Exploring a nanobody interface with a PqqD family protein

The starting design is a 113-residue nanobody that sits against the helices and neighbouring loops of a PqqD family protein from Actinomycetes. All structures and binding effects described here are computed predictions, not experimental findings.

Target sequence: MNIADETYIRALNLTVRRGEDGGLLLETYFGRYTLNRDARQVWQFIDGHRPVHVVAELVAEARGEDHDAVHGPVEELCERLAELGLLERA

Starting nanobody: EVQLVESGGGVVQPGGSLRLSCVASRINFPLSSMAWYRQTPGNQRDWLATILGSGKTNYADSVKGRFTVSRDNAKNTVYLQMNSLRPEDTALYYCRDFWNGYWGQGTLVTVSS

Predicted complex (target, then binder):
Amino acid sequence: MNIADETYIRALNLTVRRGEDGGLLLETYFGRYTLNRDARQVWQFIDGHRPVHVVAELVAEARGEDHDAVHGPVEELCERLAELGLLERA
Amino acid sequence: EVQLVESGGGVVQPGGSLRLSCVASRINFPLSSMAWYRQTPGNQRDWLATILGSGKTNYADSVKGRFTVSRDNAKNTVYLQMNSLRPEDTALYYCRDFWNGYWGQGTLVTVSS
């Protein structure tokens, strides 16, 4: 189970709206979820073609952060979004 | 809004130990990814350690084996246990909620003879 090598796509039955403080509001049949501004950045890099480790590299570059600081949190967020049905395996 | 308060800094001799605390408010702490950084004057903040909501940890090479990050979700607190301290560990130490972008005020650690 290597999340870093997974490629995700945003769920098809998902409504995306602007959230507070530059974040996103994600709505499904089963619930409403919020992503803050920094988590929105991860969401924006998910395009159905990038494995998670590439998404993490883009996040690290955009934030000016050490790659090793970013991979864990990005992988965990993607895993959680998939568990909630907000991301699907491509 | 998120507030992060670091504490536990102080003066210690080389080889000594300190435990830093970071108390967080107004976040969903059990799901948060918390990290420790440090900064010396004139330099960028250096990442030291991360603890994920799951409890998984990762460390910068410079502190691996000497520093341990942990969390107490009941107290909304993350800790940094620092052992075998060296003069180069002298810095202002910050905690951060990775996803909210907030920084605490910092707590000063001085390692000197």

Numbering runs sequentially along each chain rather than following an antibody scheme. The nanobody's binding loops, CDR1, CDR2 and CDR3, gather around target Pro73. CDR1 reaches toward target Arg80, CDR2 hydrogen-bonds to target Glu76, and CDR3 stretches between target Asn36 and Arg63. From the binder's framework, Trp47 rests on target Asp68 and Ala69. Every mutation is in the binder, and each mutant is built from, and compared with, the best design so far.

The first mutant is p.Trp99Met, in CDR3. The tryptophan lies against target Asp38, Ala39, Val42, Pro73, Val74 and Leu77, and its backbone hydrogen-bonds to Asn36. In this mutant, predicted recognition of the target is far poorer. No reliable binding arrangement emerges, probably because a slim, flexible methionine cannot fill the largely nonpolar space that the broad ring occupies.

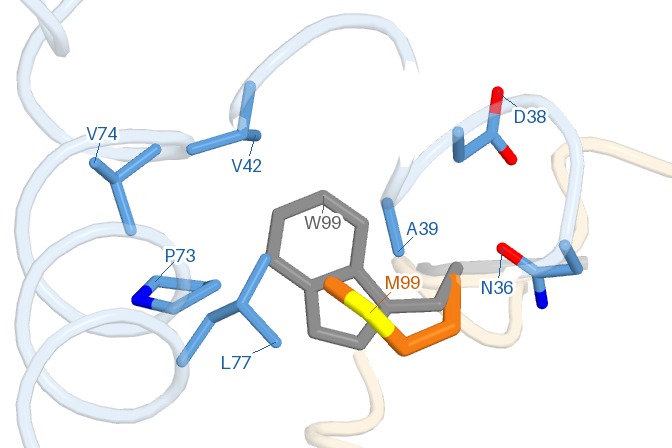
The p.Trp99Met site with target Ala39, Val42, Pro73, Val74 and Leu77, showing the old side chain in gray, the new one in orange and target residues in blue. Each close-up shows one of several predicted models, with close polar atoms joined by dashes; the description keeps to bonds found in a majority of the models.

Next door, p.Phe98Arg replaces a ring that touches target Arg63, Val70 and Pro73, at a position whose backbone bonds to Arg63. Against the target, the mutant shows a loss in predicted affinity. Its placement is uncertain, but a positive charge beside target Arg63 is plausibly a poor trade for aromatic packing.

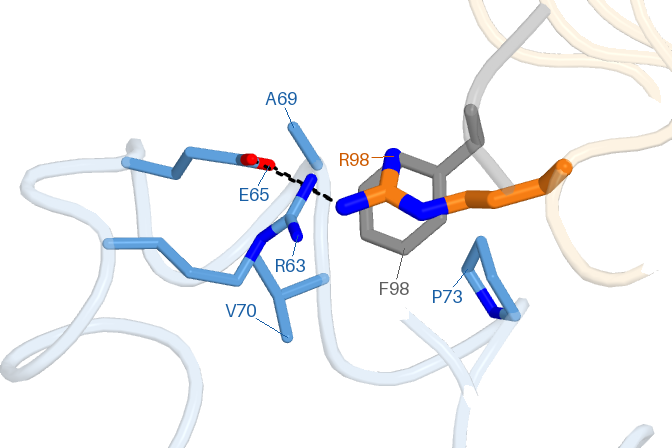
The p.Phe98Arg site with target Arg63, Glu65, Val70 and Pro73.

In CDR2, p.Thr50Ala shortens a side chain resting on target Pro73. The modelled strength of binding shrinks. Alanine makes no lasting contact, and backbone hydrogen bonds from binder Phe98 to target Arg63 and binder Gly101 to target Asp38 disappear. Threonine may therefore help seat the wider interface.

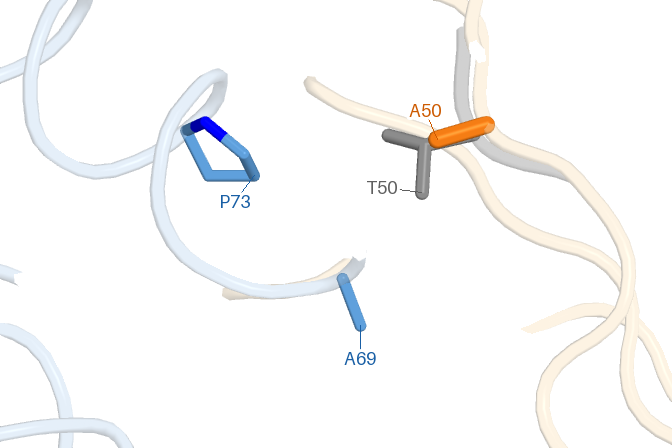
The p.Thr50Ala site with target Ala69 and Pro73.

The CDR1 mutation p.Leu31Phe changes a residue that meets target Arg80 through both packing and a backbone hydrogen bond. When it is introduced, the predicted complex is about as tight as before. Phenylalanine keeps the packing without the bond, so a ring seems tolerated but offers no advantage. The starting design stays.

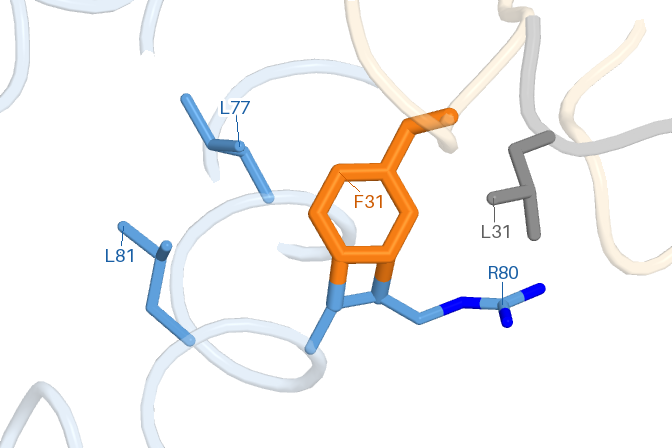
The p.Leu31Phe site with target Leu77, Arg80 and Leu81.

With p.Gly53Ala, a methyl group is added where the CDR2 backbone hydrogen-bonds to target Glu76. Predicted recognition of the target is better, making this the best design so far. The bond remains, while binder Gly101 loses its backbone bond to target Asp38. These contacts do not explain the gain, though alanine may steady the loop.

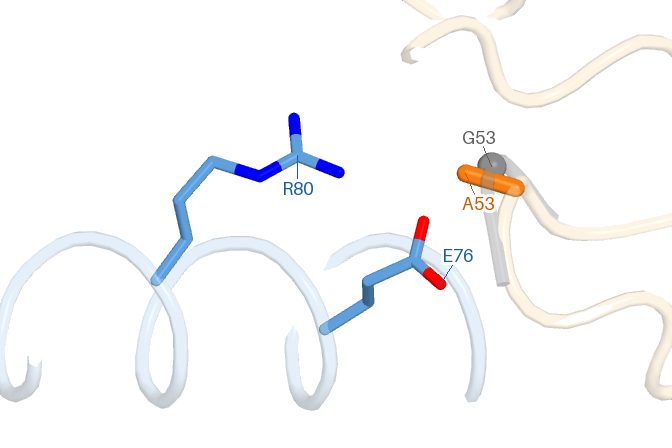
The p.Gly53Ala site with target Glu76 and Arg80.

The next mutant pairs p.Leu31Ile with p.Ser33Glu in CDR1. The leucine leans on target Arg80, while the serine touches target Pro73 and hydrogen-bonds to Glu76. The result is a large loss in computed affinity, with no dependable placement. Repulsion between the new glutamate and target Glu76 is plausible, although the isoleucine could also contribute.

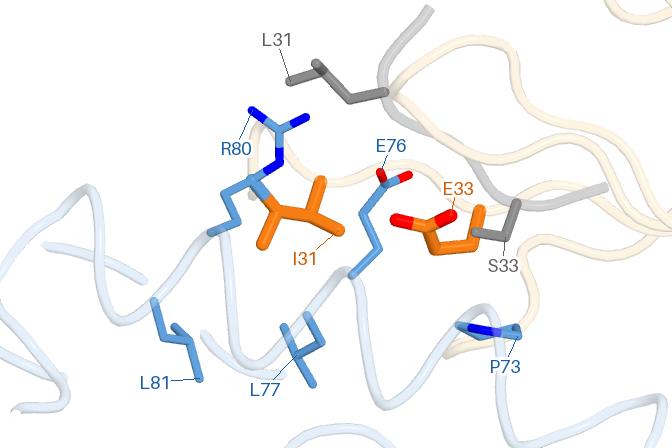
The p.Leu31Ile and p.Ser33Glu sites with target Pro73, Glu76 and Arg80.

In CDR3, p.Phe98Tyr comes with p.Gly101Asn. The phenylalanine contacts target Arg63, Val70 and Pro73, and the glycine only grazes target Asp38. The predicted strength of binding grows, and both mutations are carried forward. Binder Tyr98 hydrogen-bonds to target Arg63 and Glu65 while staying on Pro73, and binder Asn101 remains marginal. Binder Thr50 takes over from Ser33 in packing against that proline, and binder Tyr37 loses its bond to target Glu65. The added hydroxyl likely suits this charged patch, but neither mutation is tested alone.

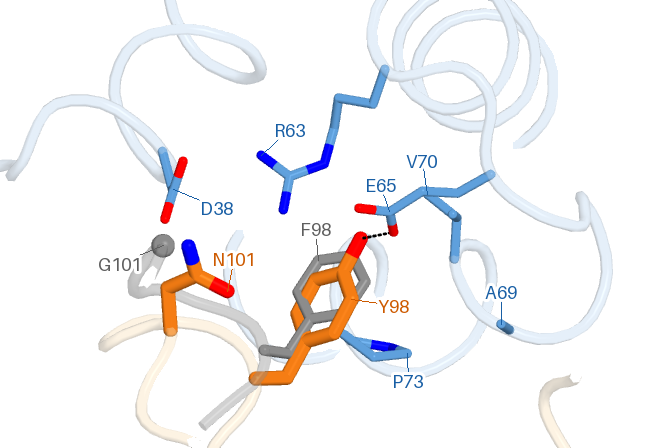
The p.Phe98Tyr and p.Gly101Asn sites with target Asp38, Arg63, Glu65 and Pro73.

The pair p.Ser54Thr and p.Asn100Tyr alters a CDR2 serine whose backbone bonds to target Glu76 and a CDR3 asparagine that brushes target Asn36. When both are introduced, the modelled complex is far weaker and its geometry is uncertain. Either the extra methyl or the large ring might crowd its loop.

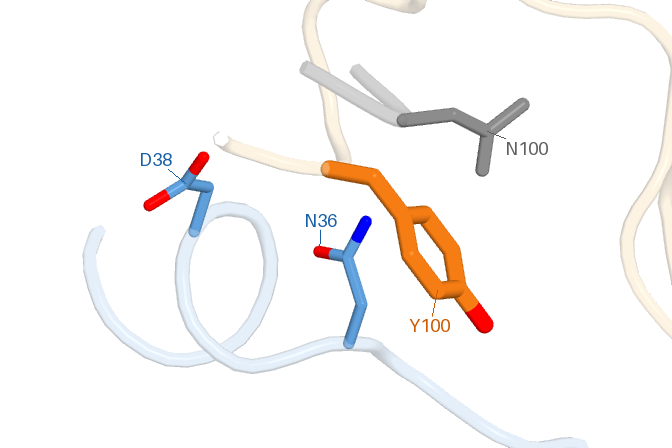
The p.Asn100Tyr site with target Asn36 and Asp38.

Within CDR2, p.Thr50Val joins p.Leu52Phe. Both original residues touch target Pro73, and the leucine also covers target Gly72 and Glu76. Recognition is predicted to be far poorer, and the nanobody finds no convincing position. The close fit against the helix may not accommodate phenylalanine, or threonine's hydroxyl may matter.

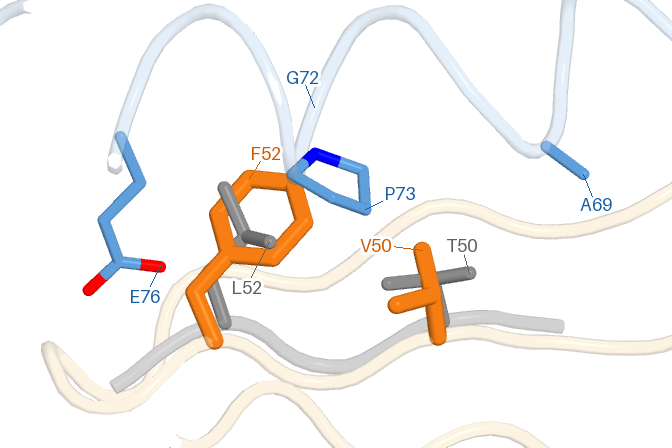
The p.Thr50Val and p.Leu52Phe sites with target Gly72, Pro73 and Glu76.

The mutation p.Ser33Val removes the CDR1 hydroxyl that bonds to target Glu76. Against the target, there is essentially no change in predicted affinity, and the mutation is not kept. Valine settles on target Pro73, while binder Thr50 loses that contact and binder Tyr98 loses its bond to target Arg63. The new packing seems to roughly offset these losses.

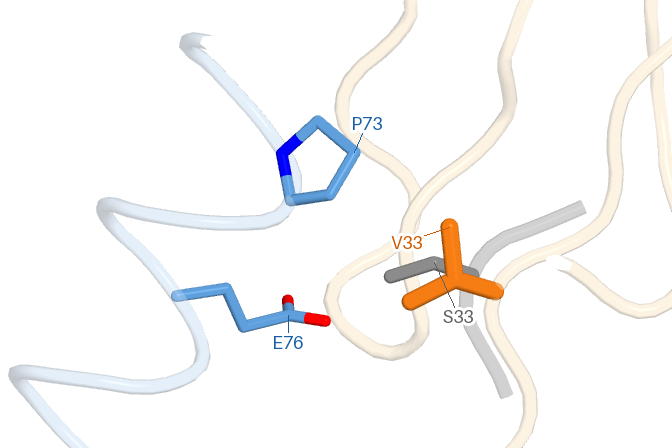
The p.Ser33Val site with target Pro73 and Glu76.

Next come p.Ala53Gln and p.Asn101Trp. The alanine's backbone bonds to target Glu76, and the asparagine hardly reaches target Asp38. The computed strength of binding shrinks sharply. Yet glutamine keeps the backbone bond, and tryptophan lies against target Arg37 and Asp38, bonding to the latter through its backbone. Binder Ser33, Tyr37 and Arg96 also gain contacts, including a salt bridge from Arg96 to target Asp38. However, binder Leu52 comes off target Glu76, and binder Tyr98 loses its bond to target Arg63. Contacts at the edge may come at the expense of the central fit.

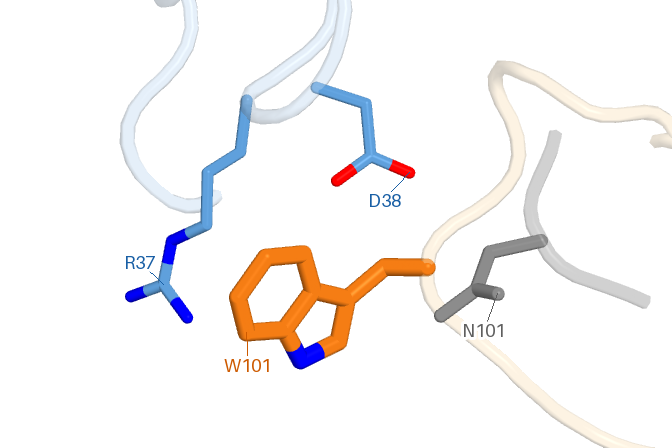
The p.Asn101Trp site with target Arg37 and Asp38.

Another mutant combines p.Ser54Asn and p.Tyr98Ser. The serine's backbone bonds to target Glu76, while the tyrosine engages target Arg63, Glu65 and Pro73. With these mutations, the predicted complex is much weaker and has no well-defined arrangement. Serine probably lacks the reach and surface to replace tyrosine, though the CDR2 change may share responsibility.

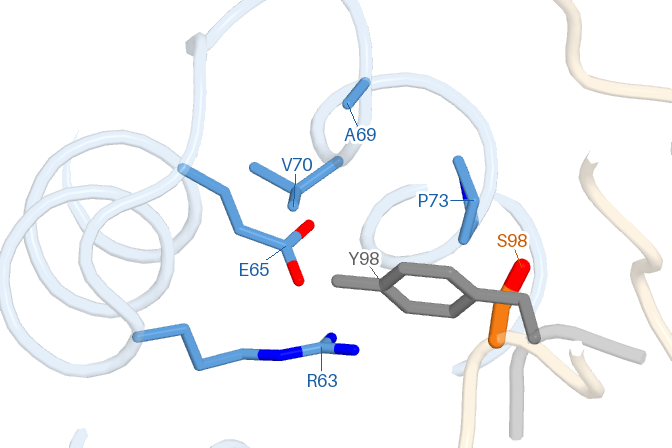
The p.Tyr98Ser site with target Arg63, Glu65 and Pro73.

Back in CDR1, p.Leu31Met and p.Ser33Phe replace the leucine that packs and bonds with target Arg80 and the serine that bonds to target Glu76. Modelled recognition is far poorer, and no trustworthy contacts can be read. Since binder position 33 tolerates valine, phenylalanine's bulk is a likelier problem than the missing hydroxyl. Methionine's part is unresolved.

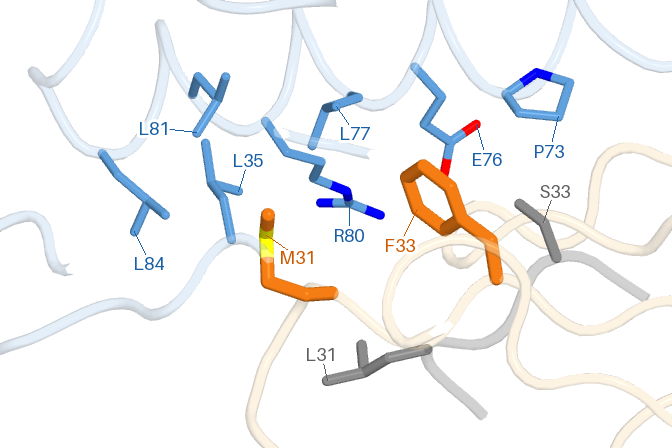
The p.Leu31Met and p.Ser33Phe sites with target Pro73, Glu76, Leu77 and Arg80.

The mutations p.Ala53Arg and p.Trp99Asn change the alanine backbone-bonded to target Glu76 and the tryptophan nestled among target Ala39, Val42, Val74 and Leu77. That tryptophan now also bonds to the backbone of target Pro73. The mutant shows a large loss in expected affinity and cannot be placed reliably. A small polar asparagine probably leaves the nonpolar pocket unfilled, whatever the arginine does.

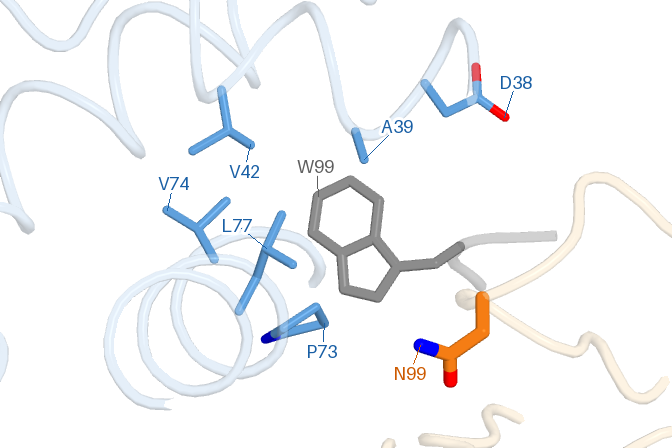
The p.Trp99Asn site, laid onto the earlier design's pose, with target Ala39, Val42, Pro73, Val74 and Leu77.

In CDR3, p.Tyr98Phe and p.Trp99Asp remove the hydroxyl near target Arg63 and Glu65 and replace the ring beside target Val42 and Leu77. The predicted strength of binding falls steeply, leaving the binding geometry in doubt. Phenylalanine was compatible with earlier designs, so suspicion falls mainly on placing a negative charge at a nonpolar pocket near target Asp38.

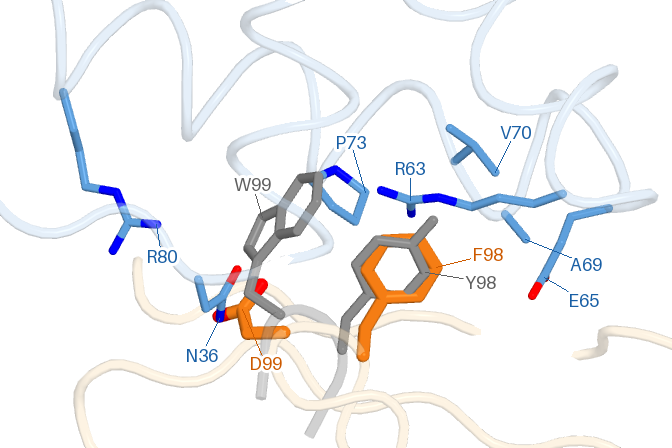
The p.Tyr98Phe and p.Trp99Asp sites with target Asn36, Arg63, Glu65 and Pro73.

The same p.Tyr98Phe mutation is then paired with p.Leu52Arg, which replaces the leucine lying over target Gly72, Pro73 and Glu76. When they are introduced, the computed complex is far weaker, with no clear orientation. Despite the nearby glutamate, arginine may be a poor substitute for compact nonpolar packing, and losing tyrosine's hydrogen bonds could add to the cost.

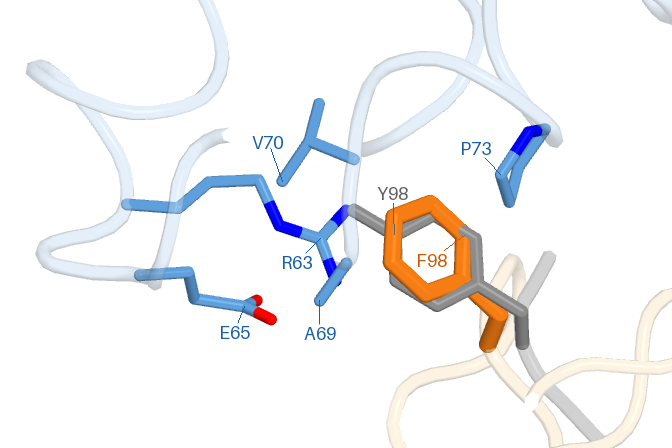
The p.Tyr98Phe site with target Arg63, Glu65, Val70 and Pro73.

The pair p.Pro30Arg and p.Asn100Gly changes a CDR1 proline with no lasting target contact and the asparagine that skims target Asn36. Predicted recognition is better, and this becomes the best design so far. Neither new residue touches the target more than its predecessor, although binder Ser33 regains its packing against target Pro73. Direct contacts explain little here, so altered loop shape or flexibility may be responsible.

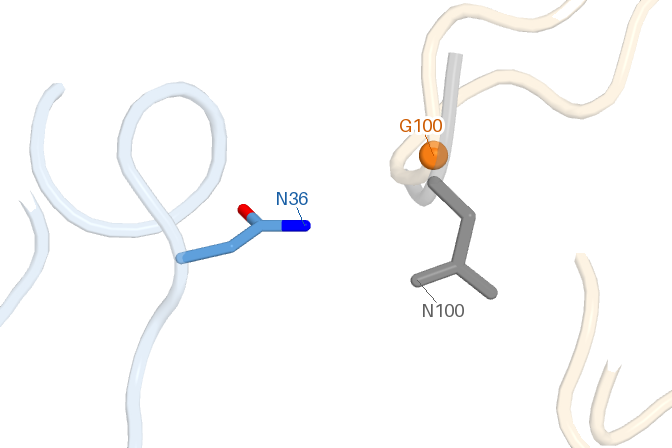
The p.Asn100Gly site with target Asn36.

With p.Asn101His, a ring replaces the CDR3 asparagine that lightly touches target Asp38. Against the target, the mutant shows a large loss in predicted affinity. Histidine packs and hydrogen-bonds with that aspartate, but binder Leu31 loses its backbone bond to target Arg80, and binder Trp99 loses its bond to the backbone of target Pro73. As in the mutant with tryptophan here, engaging the edge may unsettle the rest of the interface.

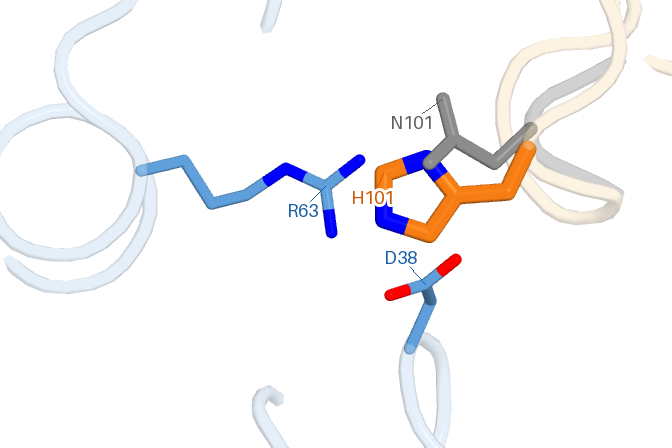
The p.Asn101His site with target Asp38 and Arg63.

The best design overall carries p.Pro30Arg, p.Gly53Ala, p.Phe98Tyr, p.Asn100Gly and p.Gly101Asn. It is predicted to bind far better than the starting design, and its interface is modelled with confidence.

Final nanobody: EVQLVESGGGVVQPGGSLRLSCVASRINFRLSSMAWYRQTPGNQRDWLATILASGKTNYADSVKGRFTVSRDNAKNTVYLQMNSLRPEDTALYYCRDYWGNYWGQGTLVTVSS

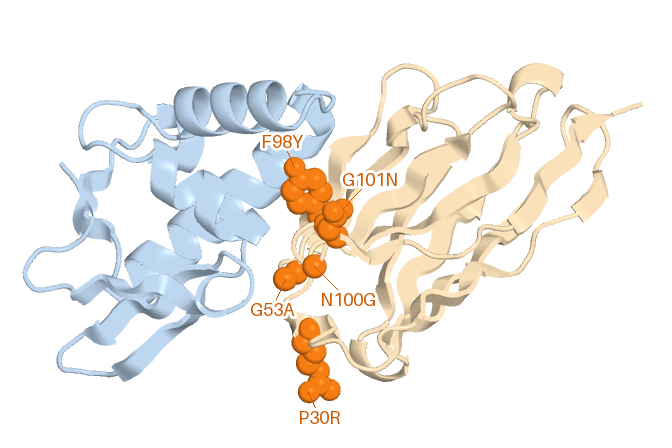
The whole final complex, with the target in pale blue, the binder in pale orange and side chains that differ from the start as orange spheres.

For this target, the predictions favor an aromatic pair in the binder's CDR3. Trp99 fills the pocket lined by target Ala39, Val42, Pro73, Val74 and Leu77, while Tyr98 combines ring packing with hydrogen bonds to target Arg63 and Glu65. Around target Pro73, they favor modest binder side chains: threonine at 50, leucine at 52, and serine or valine at 33. Binder Ala53 and Ser54 hold target Glu76 through hydrogen bonds, and either leucine or phenylalanine at binder position 31 suits target Arg80.

The predictions argue against replacing binder Trp99, giving up the ring at 98 or trimming Thr50. Charged or aromatic residues at binder positions 33 and 52 also look risky, although that evidence comes from paired mutations. At binder positions 100 and 101, the favored design has small residues that scarcely touch the target, and bulky rings are best avoided there even when they add contacts.